# Designing a nanobody against a HicB family antitoxin

Our target is a type II toxin-antitoxin system HicB family antitoxin from unclassified Syntrophobacterales, possibly just one domain of it.

Target sequence: MGQIYTALIRKSKLEYVAVCLELNITARGTDIADIETNLKNAIEVYLEDVKEHPETIVSPISTEELIEFLV

Starting nanobody, numbered sequentially along the chain: QVQLVETGGGLVQAGGSLRLSCVASGGTSSILDVGWFRQAPGKERDFVAGIRWRSGRTYYQDSVKGRFTISRDNAKNTVYLQMNSLKPEDTAVYYCKALILTDRRSLDFDSVWGRGTLVTVSS

A model of the two together, with the target as the first chain:
């Protein structure tokens, strides 16, 4: 069973910032390749940590948090 | 704040070996992944090898698979890159990068880069 994650990437003045909507994970990078690599690795590391802590509640980004990301 | 220092670069003949070290200090409990990257003159910085901090799982760019080995020493907060069968095309400045968790509450991730260490492979 494949898992699909949705990322929003934006550029601010000096860096790229990305958020994974389903997991509410944020990453930063200096260029597109860097930000994509950082977000992918962050998701993988987070999911490994959740397996060790099954009590963890995984929640998507809230509307309020998404608005903050976009401004 | 995490700081990374690379050592072990130098001049070596083709077919030779070098071992790079990346020593991490300051806030190392936030480190999740460490990787080696390299940048040759006039080229973009390329991924070489990485290691997941907790699990120890390693991964490599195809061009170095079988020749390079990444490893770590938990007691010393040090990641190594053993480079064997070196070729002139391996000549580059090698950088250590750590993926860190900057805010556990908001799951915010960033990276920290070392200063780089020069590896020159002569034919």
């Amino acid at each position: 069973m494949g898992q699909i994650y949705t990322a929003l990437i934006r550029k601010s003045k000096l860096e790229y910032v990305a958020v994974c909507l389903e997991l509410n994970i944020t990453a930063r990078g200096t260029d597109i390749a860097d930000i994509e690599t950082n977000l992918k690795n962050a998701i993988e590391v987070y999911l490994e940590d959740v397996k060790e802590h099954p009590e963890t509640i995984v929640s998507p980004i809230s509307t309020e948090e998404l608005i903050e990301f976009l401004v | 704040q995490v700081q990374l220092v690379e050592t072990g670069g130098g001049l070596v003949q083709a077919g030779g070996s070098l071992r790079l070290s990346c020593v991490a200090s300051g806030g190392t409990s936030s480190i999740l992944d460490v990787g080696w990257f390299r940048q040759a003159p006039g080229k973009e910085r390329d991924f070489v090898a990485g290691i997941r901090w907790r699990s120890g799982r390693t991964y490599y760019q195809d061009s170095v698979k079988g020749r390079f080995t990444i490893s770590r020493d938990n007691a010393k907060n040090t990641v190594y890159l053993q480079m064997n069968s070196l070729k002139p095309e391996d000549t580059a400045v090698y950088y250590c990068k750590a993926l860190i968790l900057t805010d556990r509450r908001s799951l915010d991730f960033d990276s920290v880069w070392g200063r780089g260490t020069l590896v020159t492979v002569s034919s």

Every structure and every effect on binding here comes from computation, not experiment.

## Step 1: R105E+D108H

The predicted interaction of the R105E+D108H variant is far stronger than that of the starting sequence. Both mutations sit in CDR3. Position 105 makes no lasting contact with either side chain. Histidine at 108 gives up the aspartate's salt bridge to the target's R28, but hydrogen-bonds to T26 and lies against A27. Its ring may suit this strand better, though we cannot separate the mutations. This becomes our parent sequence.

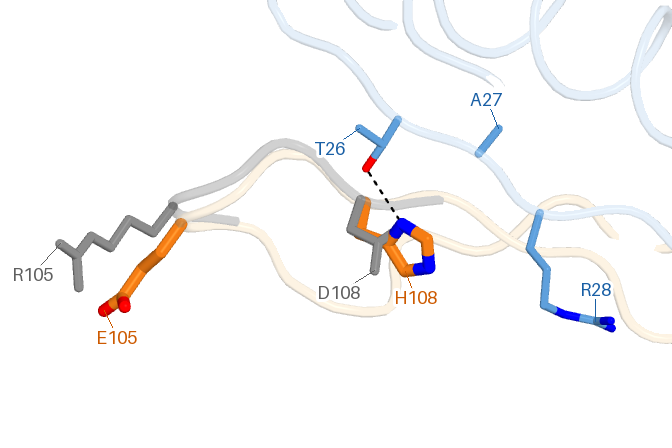
D108H and R105E are shown with target T26, A27 and R28, with old side chains gray, new ones orange and target residues blue. In every panel, a dashed line is a polar contact in that particular model; only those that persist from model to model count as bonds in the text.

## Step 2: H108T+S111F

Applied to this binder, H108T+S111F is predicted to be highly detrimental. Threonine only grazes the target's T26. Further along CDR3, phenylalanine rests against the target's N38 and N41, but cannot make the serine's hydrogen bonds to D34 and N38. That polar patch probably prefers a small hydroxyl. We keep the parent.

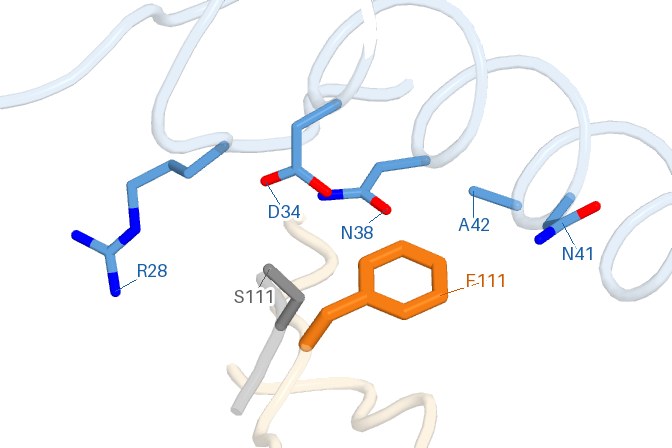
Here is S111F with target D34, N38 and N41.

## Step 3: R57H+K97R+D110I

Modelled binding by R57H+K97R+D110I falls far behind the parent's. All the original residues form salt bridges: R57 in CDR2 to the target's E44 and E48, and K97 and D110 in CDR3 to its D34 and R28. The variant cannot be placed reliably, so we don't know which loss matters.

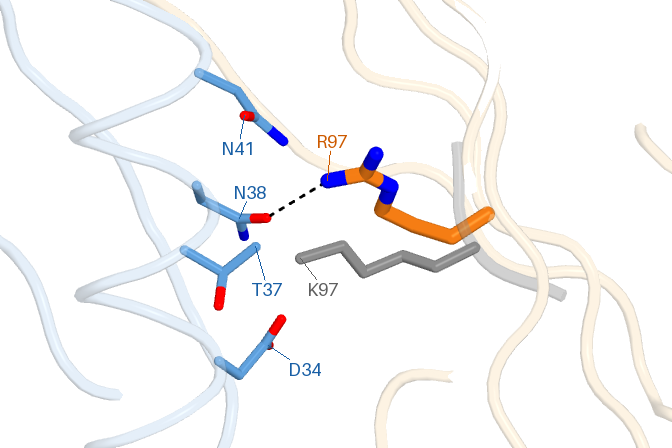
K97R appears with target D34, T37 and N38.

## Step 4: Y59L+D110A

With Y59L+D110A, the computed interaction loses a great deal of strength. Leucine in CDR2 lacks the hydroxyl with which tyrosine bonds to the target's N41, and alanine cannot pair with the target's R28. Either missing polar contact could be responsible.

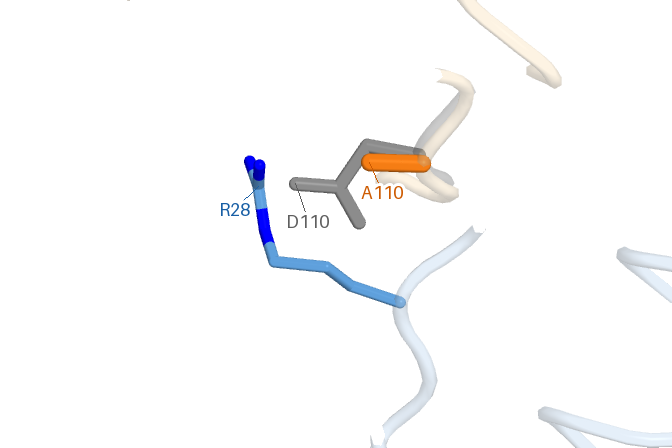
This view shows D110A and target R28.

## Step 5: L32S+S106T

L32S+S106T is predicted to benefit binding. In CDR1, serine touches the target's V45, as leucine did. In CDR3, position 106 still just brushes the target's N24 and T26. Elsewhere, framework residues F37 and W113 gain contacts with the target's A33 and T30, while binder R57 loses its bridge to target E48. The mutated residues' own contacts don't explain the gain. We carry both mutations forward.

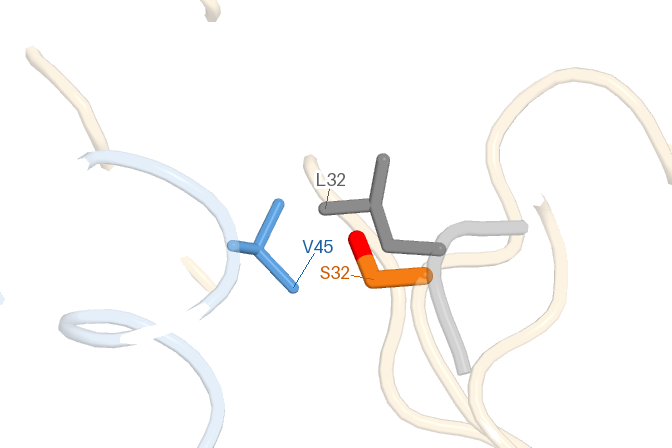
L32S is drawn beside target V45.

## Step 6: D33H+R54Y+T106H

Predicted binding by D33H+R54Y+T106H trails that of the new parent sequence. Histidine 33, in CDR1, adds a hydrogen bond to the target's E44, and position 106 stays peripheral. But CDR2 loses salt bridges, from position 54 to the target's E52 and from R52 to the target's E44. Weaker charge pairing along this acidic helix is a plausible cause.

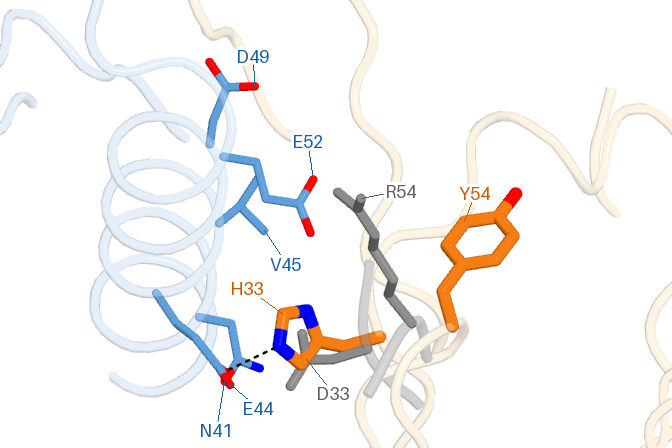
D33H and R54Y appear with target N41, E44 and E52.

## Step 7: D33E+R104P+H108T

The modelled interaction of D33E+R104P+H108T keeps about the parent's strength. Glutamate adds a hydrogen bond to the target's N41, proline drops CDR3's faint contact with target D49, and threonine retains only its contact with target T26. Gains and losses may cancel. Notice that H108T is tolerated here, which casts suspicion on S111F in step 2. The parent stays.

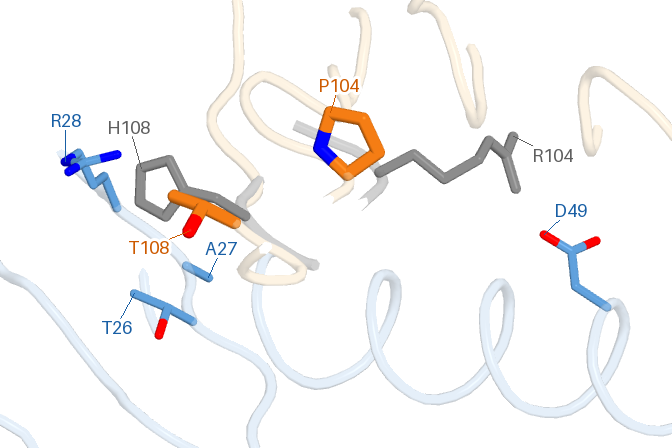
H108T and R104P are shown with target T26, A27, R28 and D49.

## Step 8: R52N+F109L

R52N+F109L is expected to harm binding severely, and yields no dependable model of the complex. In the parent, CDR2's R52 bridges the target's E44 and E48 and hydrogen-bonds to N41. CDR3's F109 nestles among the target's I25, A27 and A42, while its backbone pairs with T26 and R28. Losing the charge, the ring or both may remove an anchor.

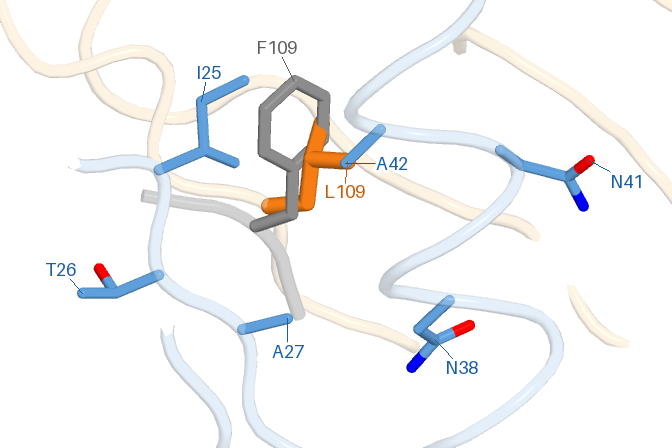
F109L, laid onto the parent's pose, appears with target I25, A27 and A42.

## Step 9: D33E+D110P

Computed binding by D33E+D110P lags far behind the parent's, again without a trustworthy pose. Since step 7 tolerates D33E, proline is the likelier cause. It removes the charge that pairs with the target's R28, and may distort the backbone next to binder F109.

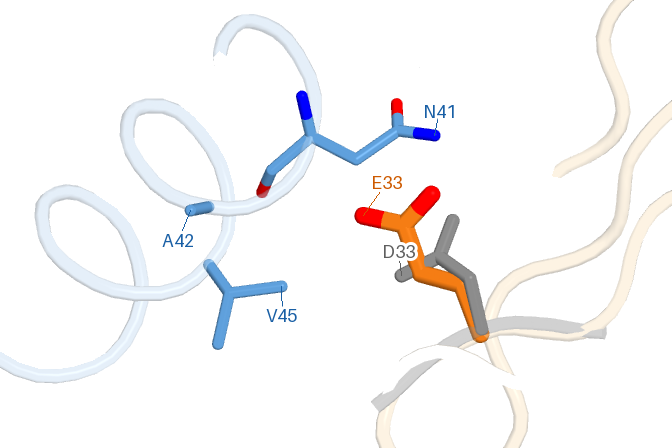
D33E, overlaid on the parent's pose, is drawn with target N41, A42 and V45.

## Step 10: R57H+L99S

The R57H+L99S variant makes a much weaker predicted interaction. Histidine loses the salt bridge to the target's E44. In CDR3, leucine lies across the target's N38 and N41, whereas serine offers only a hydrogen bond to N38. A new polar bond apparently cannot make up for the lost charge and bulk together.

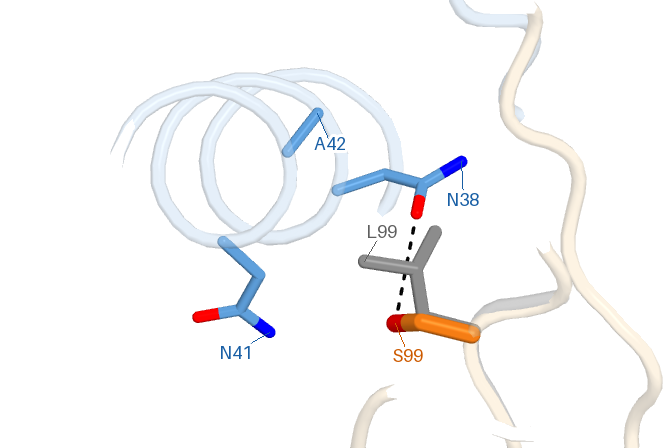
Here is L99S with target N38, N41 and A42.

## Step 11: Y59I+F109S

For this binder, Y59I+F109S is predicted to be very damaging. We have no credible pose, so we reason from the parent. Isoleucine cannot reproduce the tyrosine's hydrogen bond to the target's N41, and serine would leave the hydrophobic site at target I25, A27 and A42 largely empty.

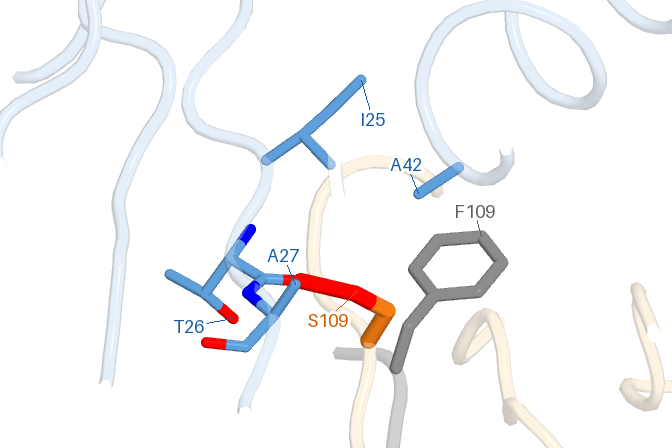
F109S is shown with target I25, A27 and A42.

## Step 12: D33V+R52H+R104E

Modelled binding by D33V+R52H+R104E falls well short of the parent's. Valine still touches the target's N41, and position 104 loses only its glancing contact with target D49. Histidine 52 hydrogen-bonds to the target's E48, but the arginine's salt bridges and its bond to N41 are gone. Simply reaching these glutamates seems insufficient without a full positive charge.

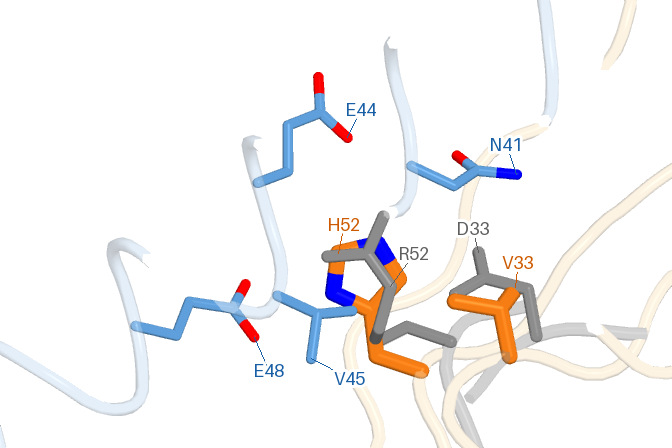
R52H and D33V appear with target N41, E44, V45 and E48.

## Step 13: D33L+R57N+K97N

With D33L+R57N+K97N, the predicted interaction weakens sharply, and no convincing complex emerges. Leucine puts a nonpolar group beside the target's N41, and the asparagines remove the positive charges facing its E44 and D34. That fits a need for charge pairing, without singling out any mutation.

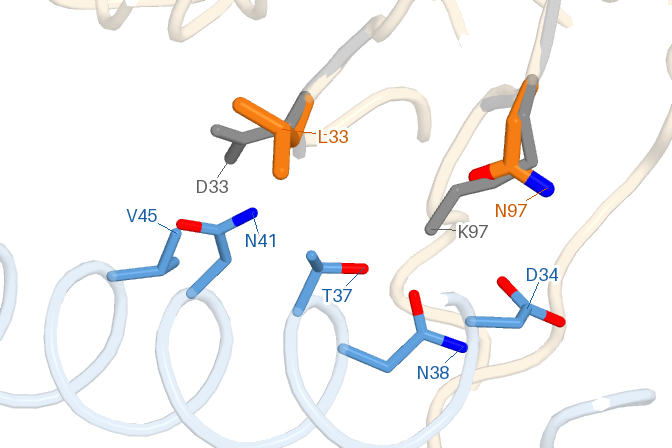
D33L and K97N, superimposed on the parent's pose, are drawn with target D34, N38 and N41.

## Step 14: R57K+H108W

R57K+H108W is predicted to be detrimental to binding. Lysine keeps the charge but scarcely reaches the target's E44, so arginine's length and shape may matter too. Tryptophan lies against the target's T26 and R28, but loses the histidine's hydrogen bond to T26 and its contact with A27.

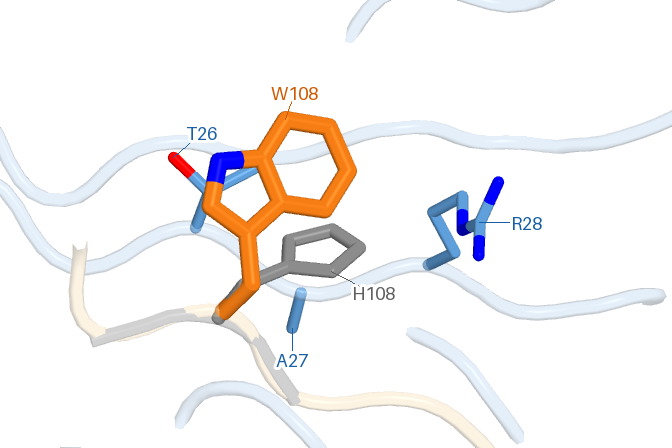
This view shows H108W with target T26, A27 and R28.

## Step 15: R52V+T106A+L107I

Computed binding by R52V+T106A+L107I is far below the parent's, and the pose is uncertain. Position 106 has little contact to lose. Isoleucine reshapes a CDR3 side chain that rests against the target's I25 and Y46. Valine removes the salt bridges to target E44 and E48, the likeliest cause given steps 8 and 12.

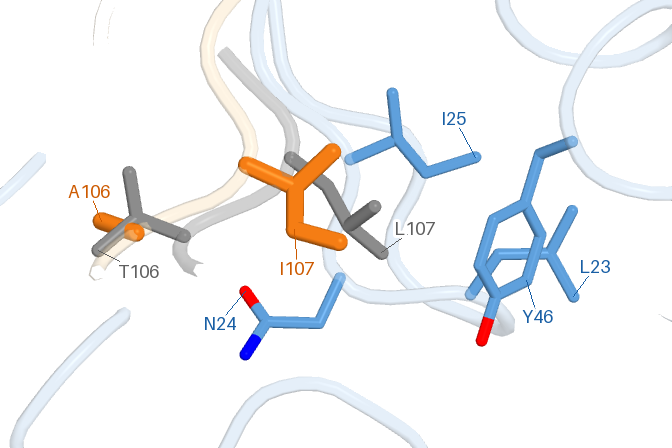
L107I and T106A appear with target N24, I25 and Y46.

## Step 16: T102V+T106P+L107N

The predicted interaction of T102V+T106P+L107N gains strength over the parent's. Within CDR3, position 102 stays clear of the target, and proline skims the target's N24 and E65. Asparagine gives up leucine's contact with target I25, but keeps Y46 and the backbone pairing with T26, and adds another hydrogen bond to T26 involving the backbone. That bond, or a stiffer loop from proline, could account for the gain. We keep all three mutations.

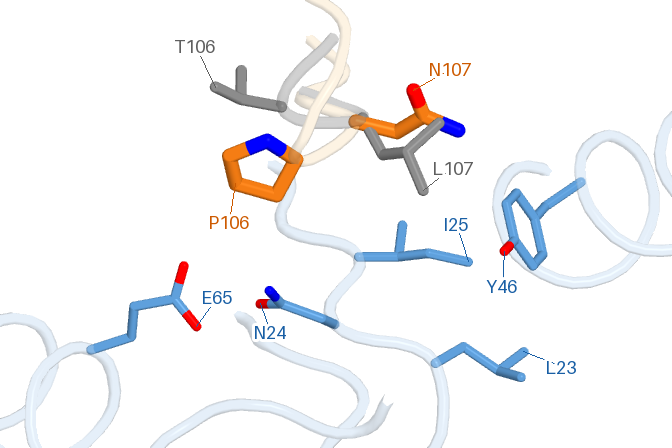
L107N and T106P are shown with target N24, I25, Y46 and E65.

## The resulting design

Step 16 gives our best design overall, carrying L32S+T102V+R105E+S106P+L107N+D108H relative to the start. It is predicted to bind far better than the starting nanobody, with a confidently modelled interface.

Final sequence: QVQLVETGGGLVQAGGSLRLSCVASGGTSSISDVGWFRQAPGKERDFVAGIRWRSGRTYYQDSVKGRFTISRDNAKNTVYLQMNSLKPEDTAVYYCKALILVDREPNHFDSVWGRGTLVTVSS

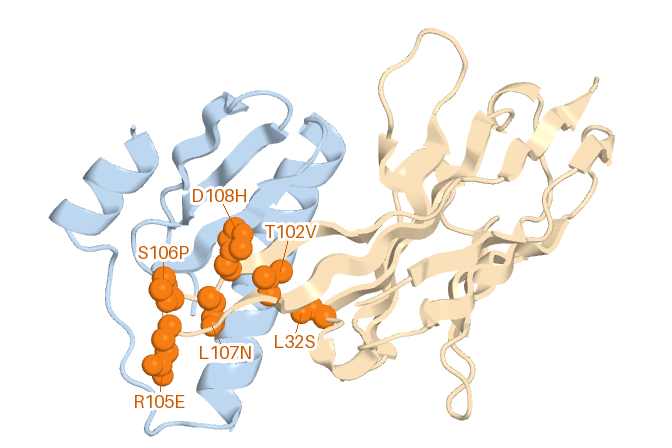
The whole final complex shows the target in pale blue, the binder in pale orange and the side chains that differ from the start as orange spheres.

## What this target wants

So what do the predictions favor? Our mutations always come in groups, so each preference is an inference.

Along the target's strand, they favor a CDR3 whose backbone pairs with T26 and R28 through binder positions 107 and 109. Keep the aromatic F109 against target I25, A27 and A42, and the acidic D110 opposite target R28. Histidine suits position 108, though threonine can be tolerated, and position 107 need not be hydrophobic.

Along the target's helix, they favor positive charge: binder R52, R54 and R57 facing the glutamates at target positions 44, 48 and 52, and binder K97 facing target D34. Around the target's N38 and N41, keep the binder's hydroxyl-bearing Y59 and S111 and the bulk of L99. Framework residues F37, R45 and W113 complete the interface, meeting the target between T30 and T37.

The predictions argue against removing those charges, shrinking F109, or putting proline at 110 or a large ring at 111. Even swaps that keep the charge, at 57 and 97, appear only in variants predicted to bind less well. The room for variation seems to lie at binder position 32 and in the lightly engaged CDR3 stretch from 102 to 106.